# Side-chain swaps in a nanobody designed against RamR

The target is the LuxR-type helix-turn-helix domain of the response regulator RamR from Streptomyces coelicolor.

Target sequence: LKGAEMPLTTRELGVLTLASQGAPIAEIAARLHLSRGTVRNYMATAVRKVGARNRVDAIRIVQSAG

Starting nanobody, numbered sequentially along the chain: QVQLVESGGGSVQAGGSLRLSCAASGKIFDDYVFGWFRQAPGKEREGVAALVKKNGNTYYADSVKGRFTVSLDNAKNTVYLQMNSLKPEDTALYYCAADDEDYGDYFDDWWYDYWGQGTQVTVSA

Here is the predicted structure of the unmutated complex.
Amino acid sequence: LKGAEMPLTTRELGVLTLASQGAPIAEIAARLHLSRGTVRNYMATAVRKVGARNRVDAIRIVQSAG
Amino acid sequence: QVQLVESGGGSVQAGGSLRLSCAASGKIFDDYVFGWFRQAPGKEREGVAALVKKNGNTYYADSVKGRFTVSLDNAKNTVYLQMNSLKPEDTALYYCAADDEDYGDYFDDWWYDYWGQGTQVTVSA
């Protein structure tokens, strides 16, 4: 995504985007056909790639970019 | 695959102490993180304390620093929250939670996959 040190994959962006809309892990997992553990790993990677301090910060960055 | 059962809640006068216990059963690995959360009536749930099993590191919300201590008994797989100098503001339903990897965001309940049913703490003025 724009401004990231490393490009987000489609899955990473999908997880981050759904979380930015208020979706809990279980809903994201169901919608993307992923395990809850996989969703958590994608979120952690997305947080790191966008240079955020934590999940809430990553969501704020995505929301302000878009 | 992990069950958490809290105990030790109750009523106490301001200035008193309580120790909460969280017995964990199931497959517990070294990368687990344990968190204590609380929810007062009409408020959002908030993180209070956390402990990383692998290295024993502990973390505290500013509102409880110096008063609360989290610890782990590895032999019993039991996490404790020692609460001293209790205030009426500490009145809440207290939850134990577990995260099966250290994501570094200890007070964000979004990450925690395993939750107890909660134990009530009531602090009278």

All structures and binding changes here were computed, not measured, with each variant judged by its predicted interface.

1. Swapping the nanobody's tyrosine 103, in the CDR3 loop, to aspartate lowered predicted affinity. The tyrosine had rested against the target's helical Arg40 and Ala44 and hydrogen-bonded to Asn41. Aspartate formed a salt bridge with Arg40 instead, and the nanobody's Trp110 picked up target Ile28, but these gains apparently could not replace the ring. The starting design remained the baseline.

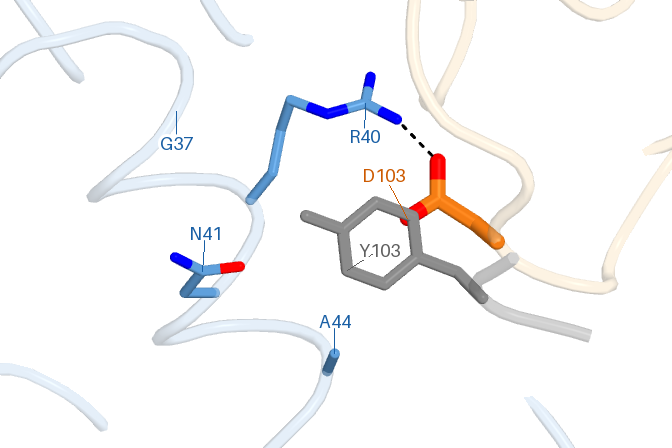
Tyrosine 103 to aspartate near Arg40, Asn41 and Ala44, with the old side chain in gray, the new one in orange and target residues in blue. Dashes in these pictures mark polar contacts in a single prediction; a bond that most other predictions lack is treated as absent in the text.

2. Changing aspartate 113 to tryptophan, also in CDR3, was predicted to be very harmful. The aspartate had made a salt bridge with the target's Arg36, which a bulky, neutral ring cannot do. The variant had no reliable modelled placement and was dropped.

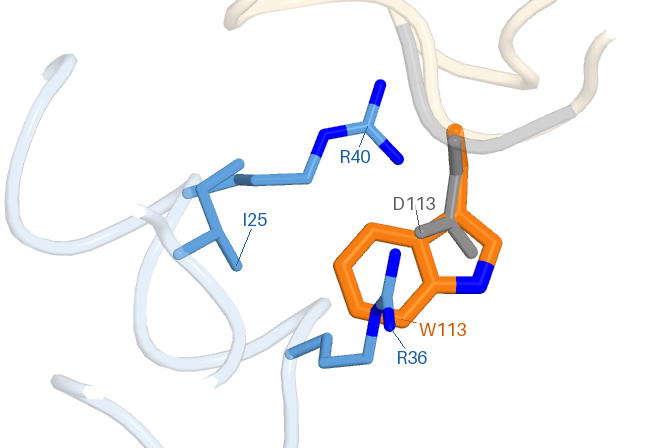
Aspartate 113 to tryptophan, laid onto the baseline pose near target Arg36 and Arg40.

3. With CDR3's aspartate 105 changed to asparagine, the design ranked far worse, and its position on the target became uncertain. The aspartate had only grazed target Asn54 and Arg55, so direct contacts do not explain the drop. Its negative charge may matter near this arginine-rich surface.

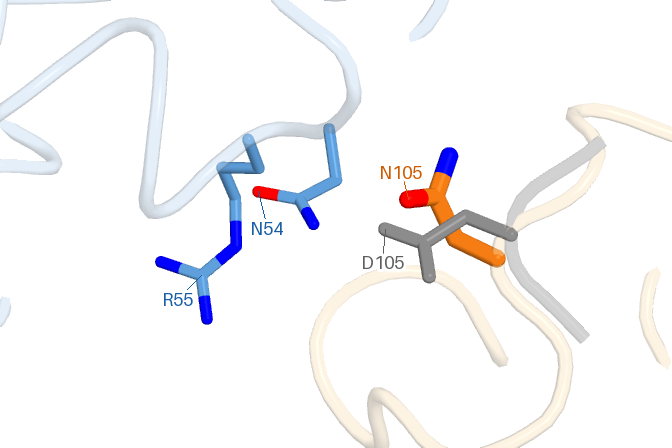
Aspartate 105 to asparagine beside target Asn54 and Arg55.

4. Swapping tryptophan 111 to proline made predicted binding much weaker. This CDR3 ring had lain across the target's Arg40, Met43, Ala44 and Arg55, all in helices. Proline offers far less surface and constrains the backbone, and either could explain why no dependable complex emerged.

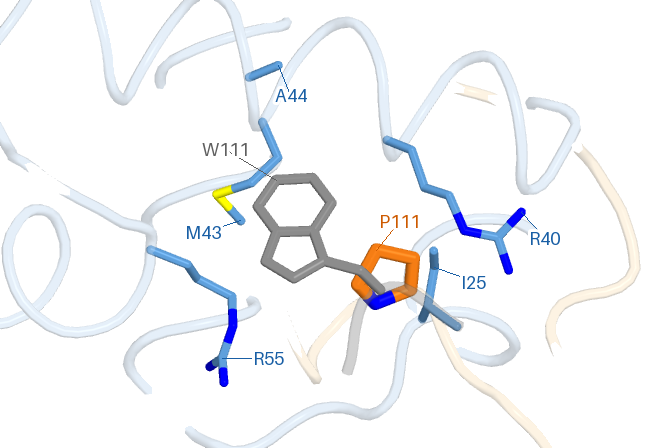
Tryptophan 111 to proline among target Arg40, Met43, Ala44 and Arg55.

5. Next door, tryptophan 110 to valine was expected to hurt badly. The tryptophan had nestled against the target's Ile25, Val39, Met43 and Arg55, a largely hydrophobic patch. Valine is hydrophobic too, but probably too short to fill the space, and the binding arrangement became unclear.

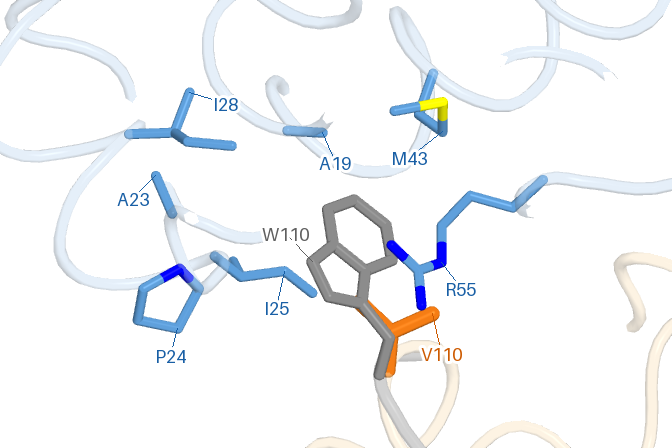
Tryptophan 110 to valine, overlaid on the baseline pose near target Ile25, Met43 and Arg55.

6. Tryptophan 111 to aspartate ranked far worse, again without a trustworthy placement. An acid might seem a good match for target Arg40 and Arg55, but it cannot cover Met43 and Ala44 as the ring did. Together with the proline result, this suggests that the position needs a broad, nonpolar face.

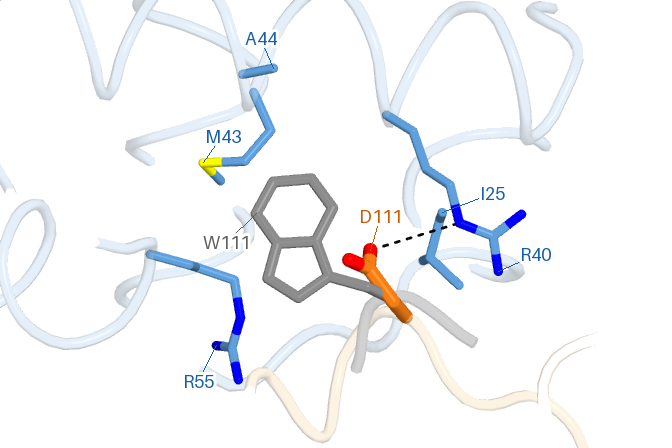
Tryptophan 111 to aspartate among target Arg40, Met43, Ala44 and Arg55.

7. Changing CDR3's aspartate 108 to tyrosine sharply lowered predicted affinity. The aspartate had formed a salt bridge with the target's Arg55. Tyrosine removes the charge and adds bulk, so this swap alone could not show which left the pose in doubt.

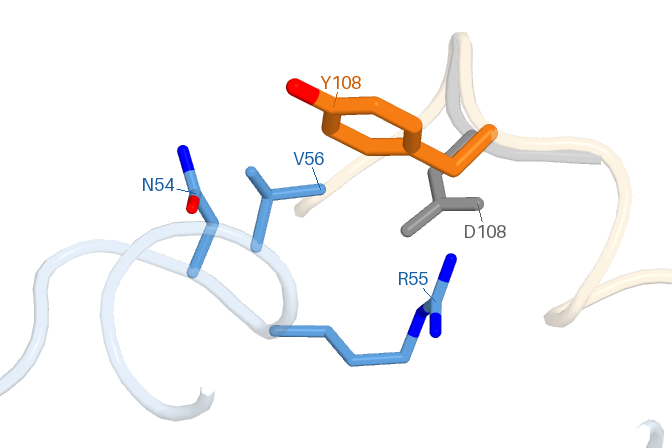
Aspartate 108 to tyrosine, set on the baseline pose near target Asn54, Arg55 and Val56.

8. Tyrosine 103 to histidine was predicted to be harmful. The smaller, more polar ring made no lasting contact with the target, giving up tyrosine's hold on Arg40, Asn41 and Ala44. The nanobody's Trp110 again reached target Ile28, but being aromatic at 103 was apparently not enough.

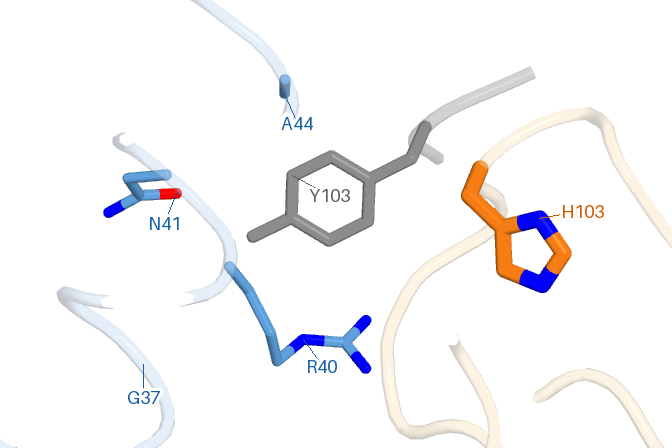
Tyrosine 103 to histidine near target Arg40, Asn41 and Ala44.

9. Swapping tyrosine 103 to isoleucine also weakened predicted binding. Isoleucine cannot make the side-chain hydrogen bond to target Asn41, and it did not stay against Arg40 or Ala44 either. The same contact between nanobody Trp110 and target Ile28 appeared, without making up the loss.

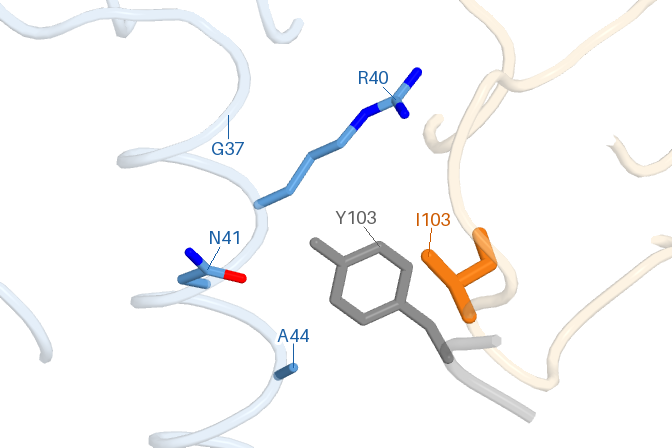
Tyrosine 103 to isoleucine near target Arg40, Asn41 and Ala44.

10. Tyrosine 103 to glycine ranked far worse, and the nanobody no longer settled convincingly on the target. Glycine removes the side chain altogether and may also loosen the loop. Every replacement here fell short, suggesting that tyrosine's combination of reach, flat surface and hydroxyl suits this spot.

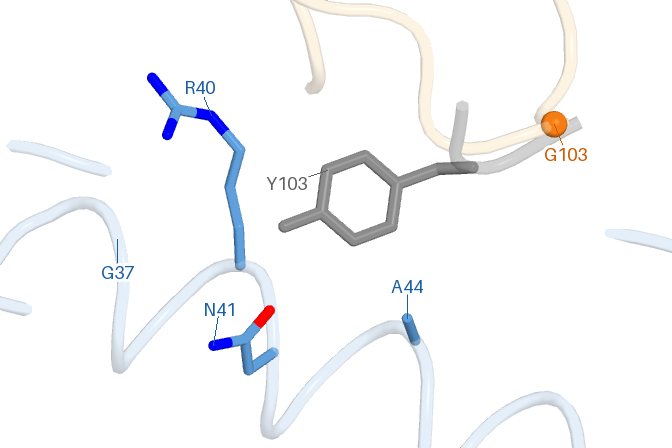
Tyrosine 103 to glycine near target Gly37, Arg40, Asn41 and Ala44.

11. Changing tryptophan 110 to phenylalanine raised predicted affinity. The new ring kept the target's Ile25, Met43 and Arg55, lost Val39 and gained Arg40. The backbones of nanobody residues 110 and 112 now hydrogen-bonded to Arg40, while the nanobody's Asp100 lost its salt bridge to that arginine. A smaller ring may let the loop sit more snugly while still filling space that valine could not. This design became the baseline.

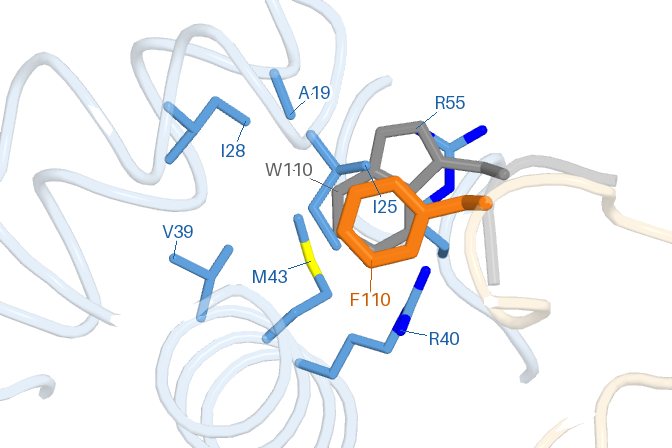
Tryptophan 110 to phenylalanine among target Ile25, Val39, Arg40, Met43 and Arg55.

12. Aspartate 105 to glutamate was predicted to be helpful. Where aspartate had only brushed the target, glutamate lay against the loop residue Asn54 and against Arg55, hydrogen-bonding to the latter's backbone. Unlike asparagine, it keeps the charge, and its extra methylene probably supplies the reach. The swap joined Phe110 in the baseline.

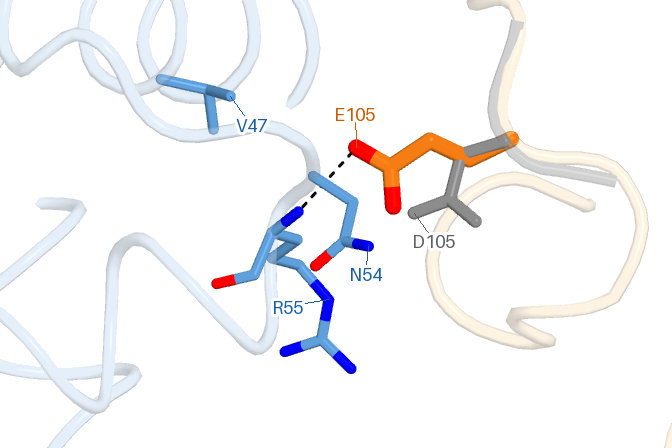
Aspartate 105 to glutamate near target Val47, Asn54 and Arg55.

13. Swapping CDR3's tyrosine 112 to glutamate was expected to hurt greatly, and it left the pose unresolved. The tyrosine had hydrogen-bonded to target Arg40 through its backbone, which glutamate could in principle do too, so that contact does not explain the result. The ring may help hold the loop in shape.

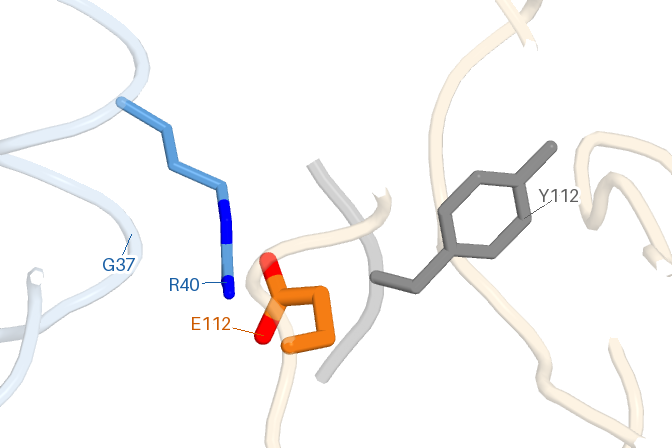
Tyrosine 112 to glutamate, superimposed on the baseline pose near target Gly37 and Arg40.

14. With aspartate 108 changed to asparagine, predicted binding was much weaker and no credible docking remained. Asparagine is nearly the same size but cannot form the salt bridge with target Arg55. Read alongside the tyrosine swap, this points to charge as what the position needs.

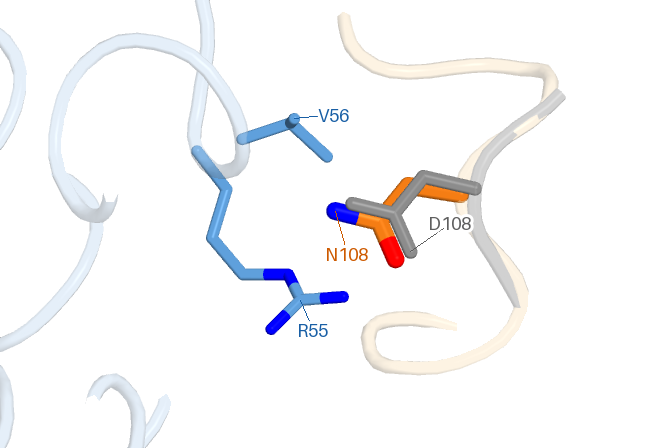
Aspartate 108 to asparagine, placed on the baseline pose near target Arg55 and Val56.

15. Aspartate 113 to glutamate ranked better and was carried into the baseline. By this step, the aspartate formed salt bridges with the target's Arg36 and Arg40 and also pressed against Arg40. Glutamate kept the bridges without that extra packing, so the contacts do not account for the gain. Its longer side chain may meet the arginines at a more comfortable angle.

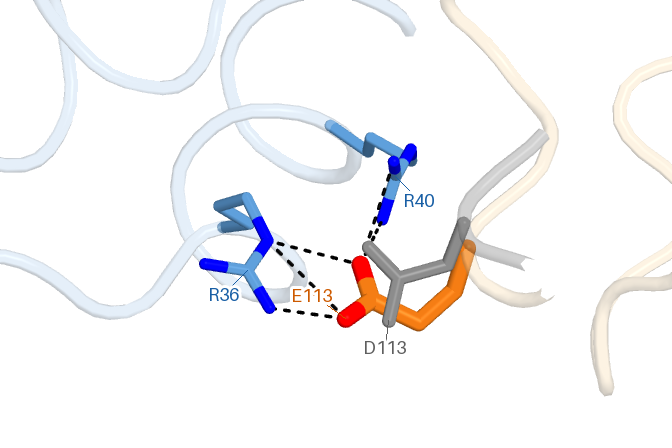
Aspartate 113 to glutamate beside target Arg36 and Arg40.

16. Changing phenylalanine 110 to lysine was predicted to be strongly harmful. The ring had sat among target Ile25, Arg40, Met43 and Arg55. Lysine brings a positive charge to a hydrophobic patch flanked by arginines, a likely reason the complex could not be modelled with confidence. Phenylalanine stayed.

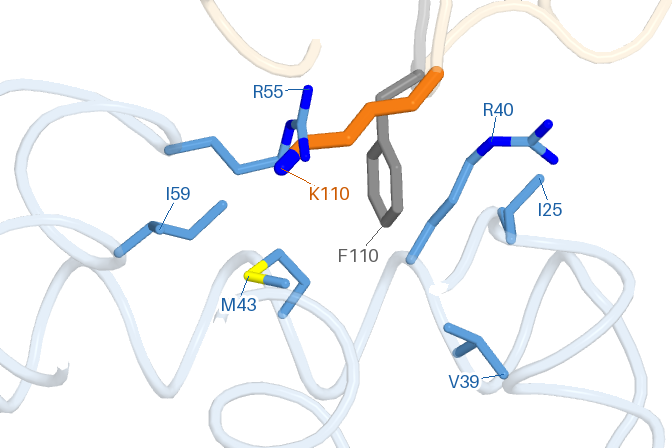
Phenylalanine 110 to lysine, laid onto the baseline pose near target Ile25, Arg40, Met43 and Arg55.

The best design combined tryptophan 110 to phenylalanine, aspartate 105 to glutamate and aspartate 113 to glutamate. It ranked far better than the start, with a confidently predicted interface.

Final nanobody: QVQLVESGGGSVQAGGSLRLSCAASGKIFDDYVFGWFRQAPGKEREGVAALVKKNGNTYYADSVKGRFTVSLDNAKNTVYLQMNSLKPEDTALYYCAADDEDYGEYFDDFWYEYWGQGTQVTVSA

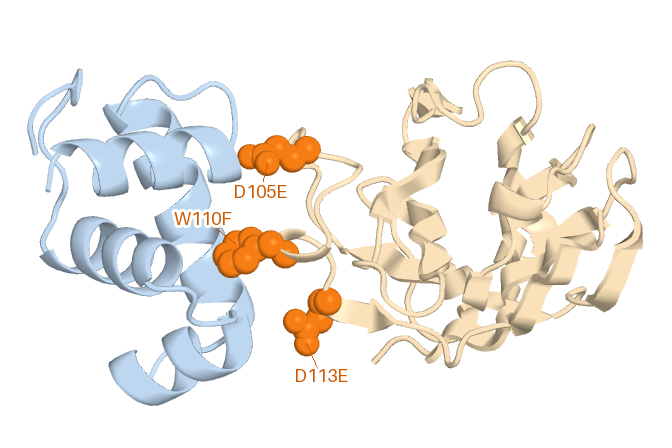
The whole final complex, with the target in pale blue, the nanobody in pale orange and the changed side chains as orange spheres.

For this target, the predictions favor a CDR3 with an aromatic center and acidic residues around it. At the center, they prefer phenylalanine at nanobody position 110 against target Ile25 and Met43, tryptophan at 111 across Met43, Ala44 and the neighboring arginines, and tyrosine at 103 for Arg40, Asn41 and Ala44. Tyrosine is also worth keeping at 112, where the backbone bonds to Arg40.

Around those rings, the predictions favor aspartate at 108 for target Arg55, glutamate at 105 for Asn54 and the Arg55 backbone, and glutamate at 113 for Arg36 and Arg40. They argue against neutralizing these acids, or putting a short aliphatic or positive side chain at 110. They also discourage trading the rings at 103, 111 or 112 for acids, however inviting the target's arginines look.